Engineer: A leucine stands out on one helix of this site, a hydrophobic spot flanked by charged side chains. It belongs to our target, a YscB family type III secretion chaperone from Pseudomonas.

The target sequence is: MERLLTGLAARTGQGPFVADRTGVYHLRIDGHSLFIARQGGDLIVHSPLNWQARADAANQRDVLRSLLEHVTRWSRRYPQALVLDDKGHLLLEARLELAALELDELERVVAAQVGIVESITPDLQQAALAPQWTQTLWRP

The starting minibinder, of 82 residues, is: MKKAIKFLMYLYERDPDIHLKLPKPVFKKIAETYGLTVNEVKSILVMMKLLKEAGLSSKEIEEIVKSVQEKAVEEWKKEEAQ

In silico complex, binder last:
């Protein structure tokens, strides 16, 4: 895994990538946080998505429908999936078998990860801003 | 596609955290049975949970998921025909 991440750093020009004490690599690529770790025989890539439940169901339905449209478009071409962690945080996950993983594939998956996050972030940012905007307006 | 979405909604109703708990072989069996990828199954279950938390009924969720999947299939057909 370290050799692959060294190669990724060289190709992206955005390294070096350093693991924390738990073995999780914290990456910043084009302004997006990616977390890479080994889980058994797999390399796992996680990207946090800024999704929070809101009281306004109509706005949430439209955002969630748009998110589902993006998921459906990428699911046939890219290995990423949506997951929720045990605290309910929404993540974009790619899971790759380490034994077969080459640098070219890792680079393609990381590029796809960043591209997917960028494609959905505007919709997610609109949902995140609505409560803050409303709260600010009613304050004296 | 209708049968797949109804089955996934049934699983979610039994356990809202099913997306965290299903073993990989079970996800794979579901995907094979309904012509989906494992990642599609995972993502649809997550989306069902988020839509339910947003206050939508199970029927509304099934219609939304079905509508989006059918639109995506039509878009893919147009791209391949060109």
């Amino acid at each position: 895994m370290e050799r692959l991440l060294t190669g990724l750093a060289a190709r992206t020009g955005q390294g070096p990538f350093v693991a924390d004490r738990t073995g999780v690599y914290h990456l910043r690529i084009d302004g997006h946080s990616l977390f890479i770790a080994r889980q058994g025989g797999d390399l796992i890539v996680h990207s946090p998505l800024n999704w929070q439940a809101r009281a306004d169901a109509a706005n949430q339905r439209d955002v969630l429908r748009s998110l589902l449209e993006h998921v459906t478009r990428w699911s046939r071409r890219y290995p990423q999936a949506l997951v929720l962690d045990d605290k309910g945080h929404l993540l974009l996950e790619a899971r790759l078998e380490l034994a077969a993983l080459e640098l070219d594939e890792l680079e393609r998956v990381v590029a796809a990860q960043v591209g997917i996050v960028e494609s959905i972030t505007p919709d997610l940012q609109q949902a995140a801003l609505a409560p803050q905007w409303t709260q600010t307006l009613w304050r004296p | 596609m209708k049968k797949a979405i109804k089955f996934l909604m049934y699983l979610y109703e039994r356990d809202p955290d099913i997306h965290l708990k299903l073993p990989k072989p079970v996800f794979k069996k579901i995907a094979e049975t309904y012509g989906l990828t494992v990642n599609e199954v995972k993502s649809i279950l997550v989306m069902m949970k988020l839509l339910k938390e947003a206050g939508l009924s199970s029927k509304e969720i099934e219609e939304i998921v079905k509508s989006v999947q059918e639109k995506a299939v039509e878009e893919w057909k147009k791209e391949e025909a060109q």

How do they meet?

Analyst: Every structure and outcome here is computed, and none rests on a measurement. That leucine is target Leu68, initially covered by binder Met47, Val65 and Val68. The binder's third helix lies across target Leu64 and the strand from Ala81 to Leu84, while its fourth follows the target from Arg61 to Arg76.

Engineer: What does p.Lys49Trp + p.Ala54Ser do to the binder?

Analyst: The calculation disfavors it. Binder Trp49 rests on target Leu84 as the lysine did, and Ser54 presses on target Gln60, which alanine only grazed. Binder Glu60 even gains a salt bridge to target Arg61, so the contacts leave the decline unexplained.

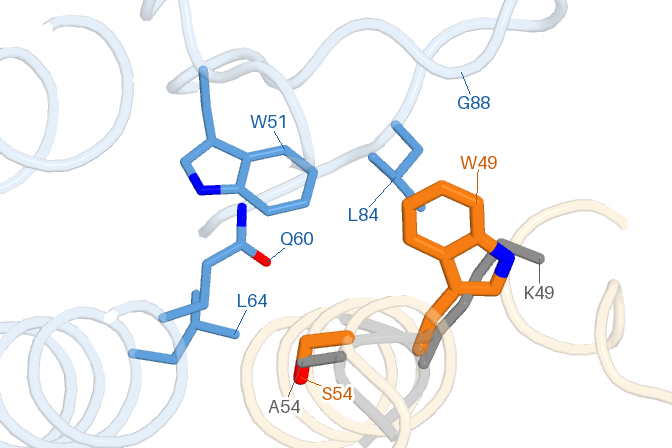
The substitutions p.Ala54Ser + p.Lys49Trp, old side chains gray and new ones orange, with target Trp51, Gln60, Leu64 and Leu84 in blue. These views use one predicted model apiece and draw its polar contacts as dashes; the text goes by what most predictions agree on, which may be fewer bonds.

Engineer: And p.Val46Leu + p.Ile64Ala + p.Val68Phe?

Analyst: It is strongly disfavored. Binder Ala64 gives up isoleucine's packing on target Arg61, while Phe68 adds target Thr72. Binder Leu46 keeps valine's partners, but contacts elsewhere with target Leu84 and Leu90 disappear. Redistributing bulk may unsettle how the helices sit.

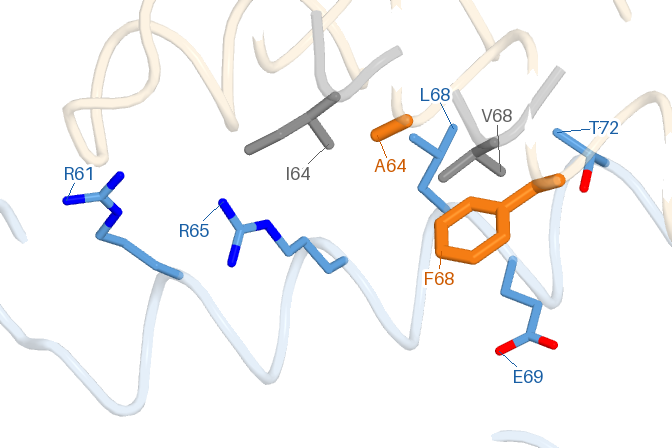
The substitutions p.Val68Phe + p.Ile64Ala beside target Arg61, Arg65, Leu68 and Thr72.

Engineer: How does p.Phe7Leu + p.Glu40Gln + p.Ser43Asn fare?

Analyst: About level, so the start remains the working design. Binder Asn43 keeps serine's hydrogen bond to the target Leu82 backbone and also reaches target Val71 and Ala81. Binder Gln40 eases away from target Ser75, and position 7 has no lasting contact. Gains and losses may cancel.

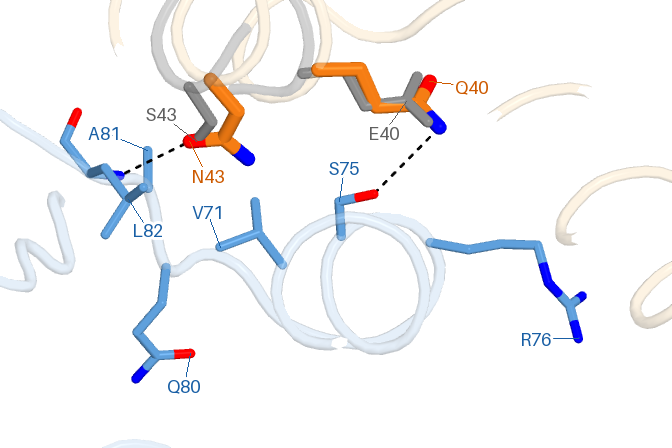
The substitutions p.Ser43Asn + p.Glu40Gln with target Val71, Ser75, Ala81 and Leu82.

Engineer: What about p.Leu20Asp + p.Leu50Ile?

Analyst: This trial is disfavored. Binder position 20 loses its faint contact with target Leu84 and Asp85, and binder His19 leaves that leucine too. The new aspartate may be repelled by target Asp85. Binder Ile50 keeps leucine's partners and adds target Leu84, though its branching could also carry a cost.

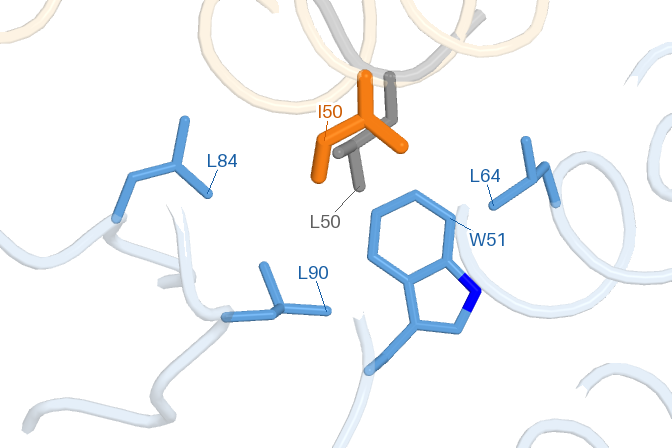
The substitution p.Leu50Ile among target Trp51, Leu64, Leu84 and Leu90.

Engineer: And p.Val46Ile + p.Ile64Trp?

Analyst: The calculation has no clear preference. Binder Trp64 spreads from target Arg61 onto Arg65, as a flat ring can along arginines. However, binder Ile46 drops target Val83, and binder Gln69 loses its hydrogen bond to target Thr72.

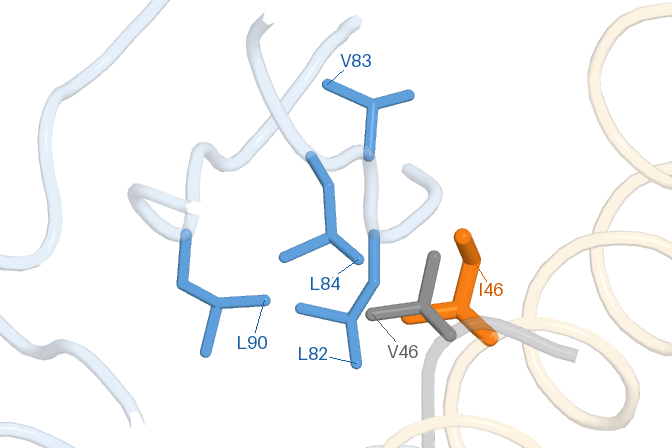
The substitution p.Val46Ile against target Leu82, Val83, Leu84 and Leu90.

Engineer: What comes of p.Phe27Leu + p.Ser43Asn?

Analyst: It is favored and becomes the working design. Binder Asn43 keeps the bond to the target Leu82 backbone and adds packing on target Val71. Elsewhere, binder Leu20 meets target Asp85 and Asp86, and the binder Gly35 backbone bonds to target Arg76. Binder position 27 has no persistent contact, but Asn43 appeared earlier without a net gain, so Leu27 may contribute indirectly.

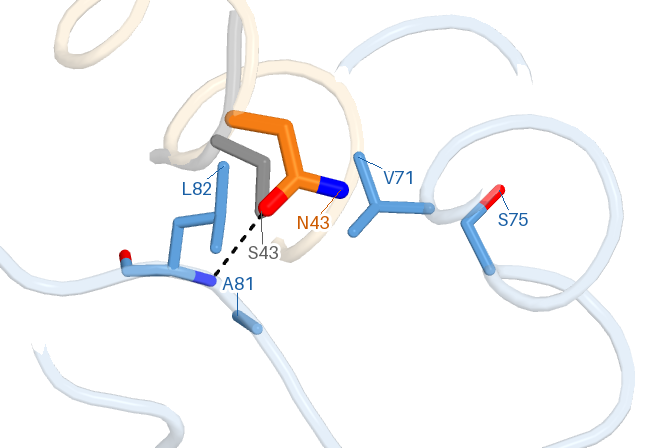
The substitution p.Ser43Asn near target Val71, Ser75, Ala81 and Leu82.

Engineer: From there, p.Gln69Thr + p.Trp76Asp?

Analyst: The calculation disfavors the pair. Binder Asp76 forms a salt bridge with target Arg76, where tryptophan simply packed, but binder Gly35 and Glu40 lose hydrogen bonds to target Arg76 and Ser75. Binder position 69 only brushes target Thr72 either way. The charge pair may not repay the loss of the ring and those bonds.

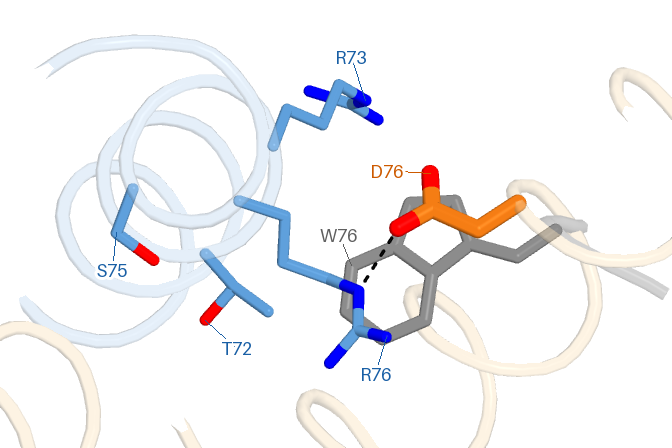
The substitution p.Trp76Asp beside target Thr72, Arg73, Ser75 and Arg76.

Engineer: How about p.Asn43Ser + p.Val46Ala + p.Ser67Ala?

Analyst: It is also disfavored. Binder Ser43 no longer reaches target Val71, and Ala67 lacks the hydroxyl that bonded to target Arg65. Binder Ala46 meets the same strand residues with less hydrophobic surface. Every side chain shrinks, and any could be responsible.

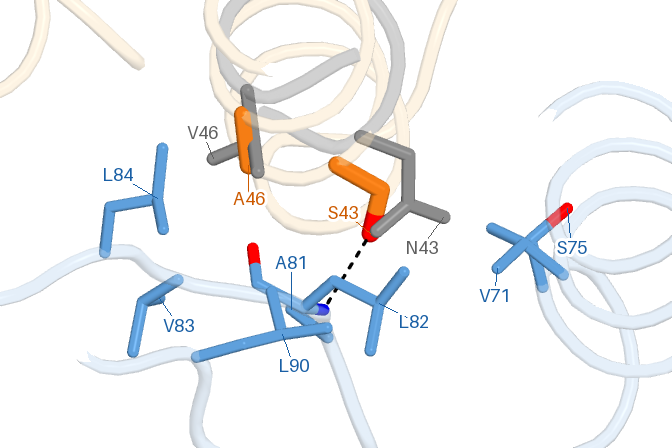
The substitutions p.Val46Ala + p.Asn43Ser with target Val71, Leu82, Val83 and Leu84.

Engineer: And p.Leu51Phe + p.Glu60Leu + p.Glu80Asp?

Analyst: The calculation favors it, and all three carry forward. Binder Phe51 lies on target Leu64 as leucine did, Leu60 begins to brush target Arg61, and position 80 remains out of regular contact. Binder Glu79 gains a salt bridge to target Arg77, while binder Ile64 leaves target Arg65. No single substitution can take the credit.

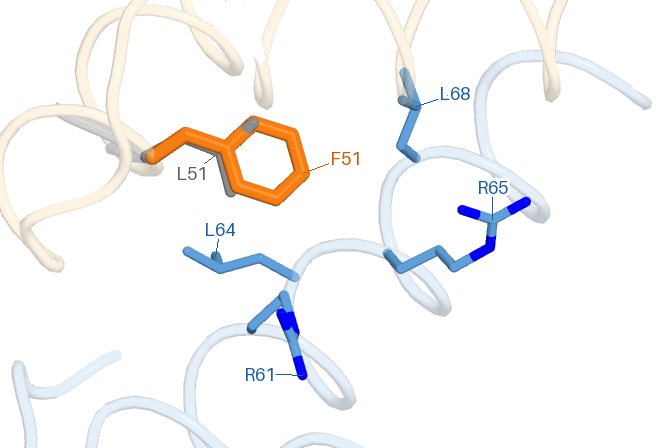
The substitution p.Leu51Phe beside target Arg61, Leu64, Arg65 and Leu68.

Engineer: What happens with p.Glu40Gln + p.Met47Asn + p.Leu60Glu?

Analyst: It roughly ties with the working design. Binder Met47 touched target Leu64, Leu67, Leu68 and Leu82, whereas Asn47 keeps only Leu68. Binder Gln40 loses glutamate's bonds to target Ser75 and Arg76, and position 60 still skims target Arg61. The binder repositions, perhaps compensating through new packing on target Ala81, Leu82 and Arg95.

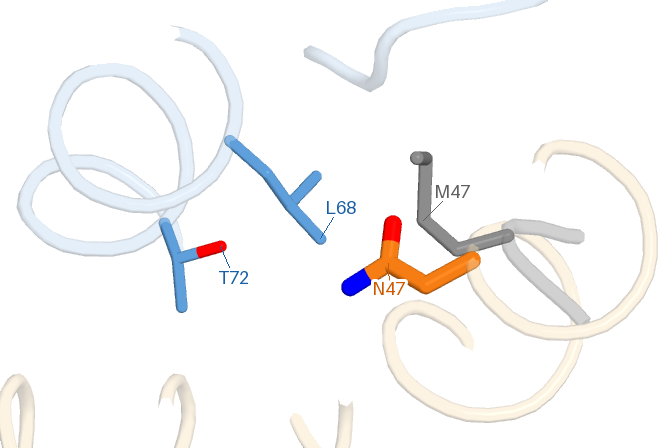
The substitution p.Met47Asn by target Leu68 and Thr72, with the old binder overlaid on the new pose.

Engineer: And p.Leu50Phe + p.Val68Tyr?

Analyst: That combination is disfavored. Binder Phe50 adds target Trp51 and Ala53 to leucine's partners, but Tyr68 loses valine's contact with target Thr72, and binder His19 and Leu20 let go of target Leu84 and Asp85. The rings may be too bulky for this fit.

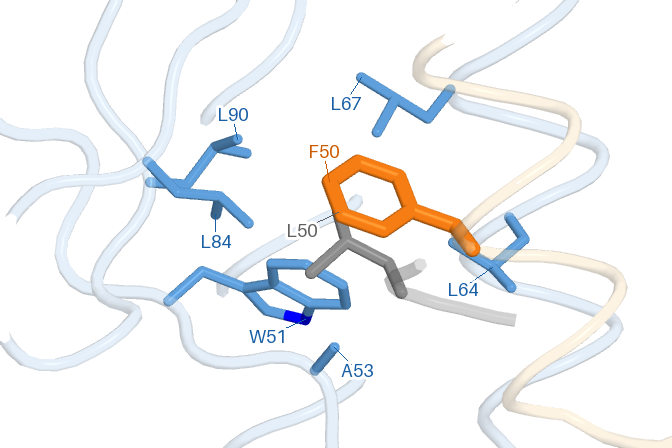
The substitution p.Leu50Phe among target Trp51, Ala53, Leu64, Leu84 and Leu90.

Engineer: What about p.Met47Asn + p.Leu60Glu?

Analyst: The result is essentially unchanged, so neither is kept. Binder Asn47 again retains only target Leu68, while binder Glu60 and Lys24 form salt bridges with target Arg61 and Glu97. The same pair also tied with p.Glu40Gln included, suggesting that binder Glu40's charge matters little in this setting.

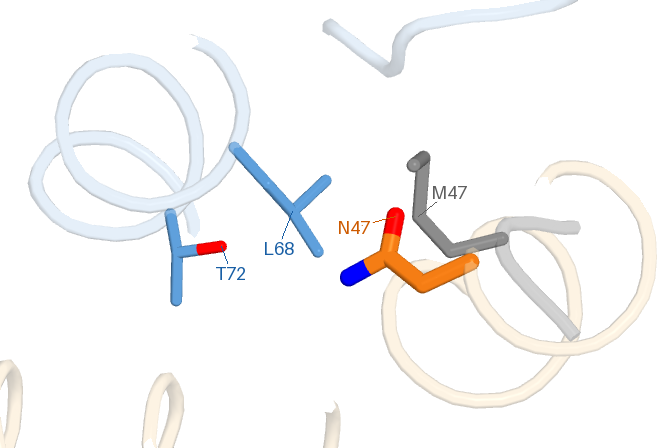
The substitution p.Met47Asn with target Leu68 and Thr72, the old binder superimposed on the new pose.

Engineer: How does p.Met47Tyr + p.Ala54Thr come out?

Analyst: The calculation disfavors it heavily. Binder Tyr47 gains target Val71 but loses target Leu64 and Leu67. Binder Thr54 stays on target Gln60 and adds hydrogen bonding to Arg61, yet bonds to the target backbone at Gln80 and Leu84 vanish. A rigid ring replacing flexible methionine, extra bulk at 54, or both may strain the fit.

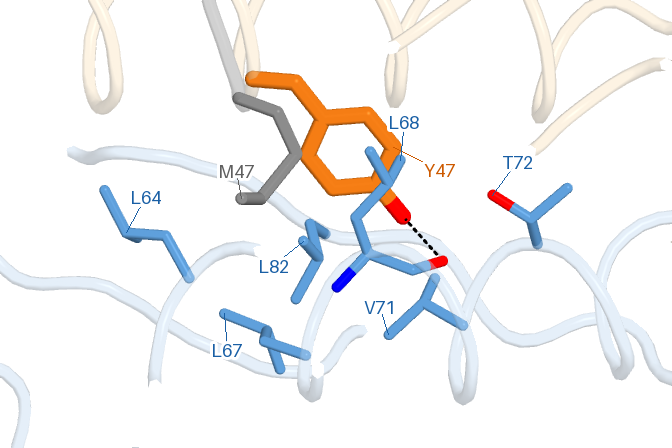
The substitution p.Met47Tyr among target Leu64, Leu67, Leu68, Val71 and Leu82.

Engineer: And p.Asn39Ala + p.Glu75Lys?

Analyst: It is neither favored nor disfavored. Binder Ala39 trades hydrogen bonds to the target backbone at Pro79 and Gln80 for packing on Ser75 and Pro79. Binder Lys75 loses a marginal contact with target Arg73. A new salt bridge between binder Lys24 and target Glu97 may help offset this.

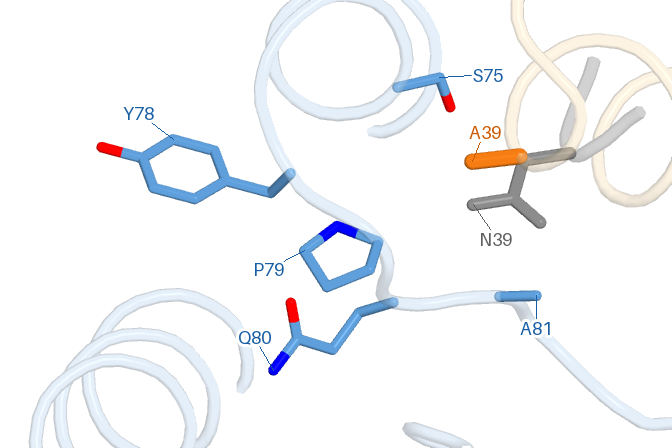
The substitution p.Asn39Ala near target Ser75, Pro79, Gln80 and Ala81.

Engineer: What of p.Phe51Leu + p.Ala54Lys?

Analyst: It is disfavored by a wide margin. Binder Leu51 stays on target Leu64, while Lys54 keeps target Gln60 and extends to target Trp51. The contacts show no obvious loss, but a long, charged side chain may fit poorly here, close to target Arg61.

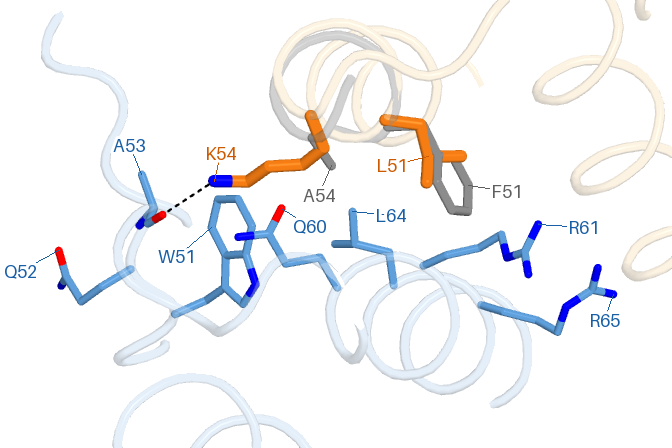
The substitutions p.Ala54Lys + p.Phe51Leu with target Trp51, Gln60, Arg61 and Leu64.

Engineer: And p.Met47Asn + p.Phe51Leu?

Analyst: This pair is favored and enters the working design. The binder settles differently, with Asn47 keeping only target Leu68 of methionine's partners but hydrogen bonding to target Thr72, as binder Asn43 now does too. Binder Leu51 covers target Leu68 as well as Leu64, while binder His19 releases target Leu84.

Asn47 lacked that bond in the ties with Phe51, so the smaller leucine may allow the amide to find its partner. The result also points to Lys54 as the likelier problem in the preceding trial.

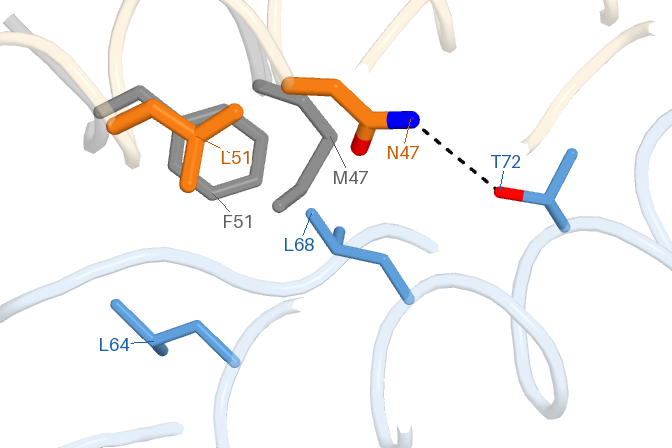
The substitutions p.Met47Asn + p.Phe51Leu by target Leu64, Leu68 and Thr72, with the old binder overlaid on the new pose.

Engineer: What does p.Tyr12Phe + p.Glu74Lys do?

Analyst: The calculation favors it, and both are kept. Neither binder position holds a stable target contact before or after, so the interface offers no explanation. An effect on the binder's own fold or charge is possible.

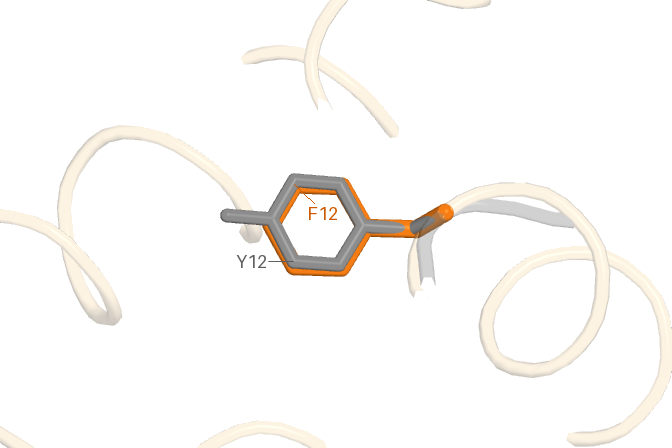
The substitution p.Tyr12Phe, with no target residue near enough to draw.

Engineer: Which design leads overall?

Analyst: That one, strongly favored over the start and with a confidently predicted interface. It carries p.Tyr12Phe + p.Phe27Leu + p.Ser43Asn + p.Met47Asn + p.Glu60Leu + p.Glu74Lys + p.Glu80Asp.

Its sequence is: MKKAIKFLMYLFERDPDIHLKLPKPVLKKIAETYGLTVNEVKNILVNMKLLKEAGLSSKLIEEIVKSVQEKAVKEWKKEDAQ

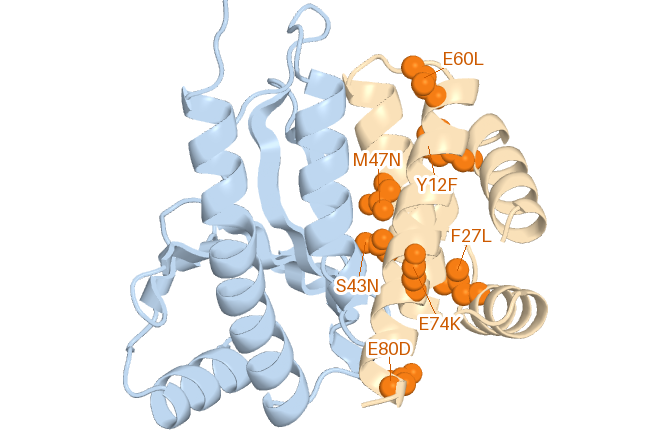
The final complex, target pale blue and binder pale orange, with side chains that differ from the start as orange spheres.

Engineer: So what does this target want from a binder?

Analyst: The predictions favor moderately sized hydrophobic side chains beside a polar center. Binder Val46, Leu50, Leu51 and Val68 cover target Leu64, Leu68 and the strand from Ala81 to Leu84. Amides at binder 43 and 47 hydrogen bond to target Thr72, with Asn47 favored only alongside Leu51.

Around the edge, binder Leu60 and Ile64 lie against target Arg61, Leu20 against target Arg95, and Trp76 against target Arg73 and Arg76. Binder Glu75, Glu79 and Asp80 supply negative charge to those last arginines, while binder Lys24 and Lys71 pair with target Glu97 and Glu69. An added salt bridge, however, does not ensure a predicted gain.

The calculation leans toward keeping alanine at binder 54 and avoiding aromatic rings at 47, 49, 50 and 68, alanine at 46 and 64, and aspartate at 20 and 76. Each of those came with other substitutions, so these cautions remain inferences.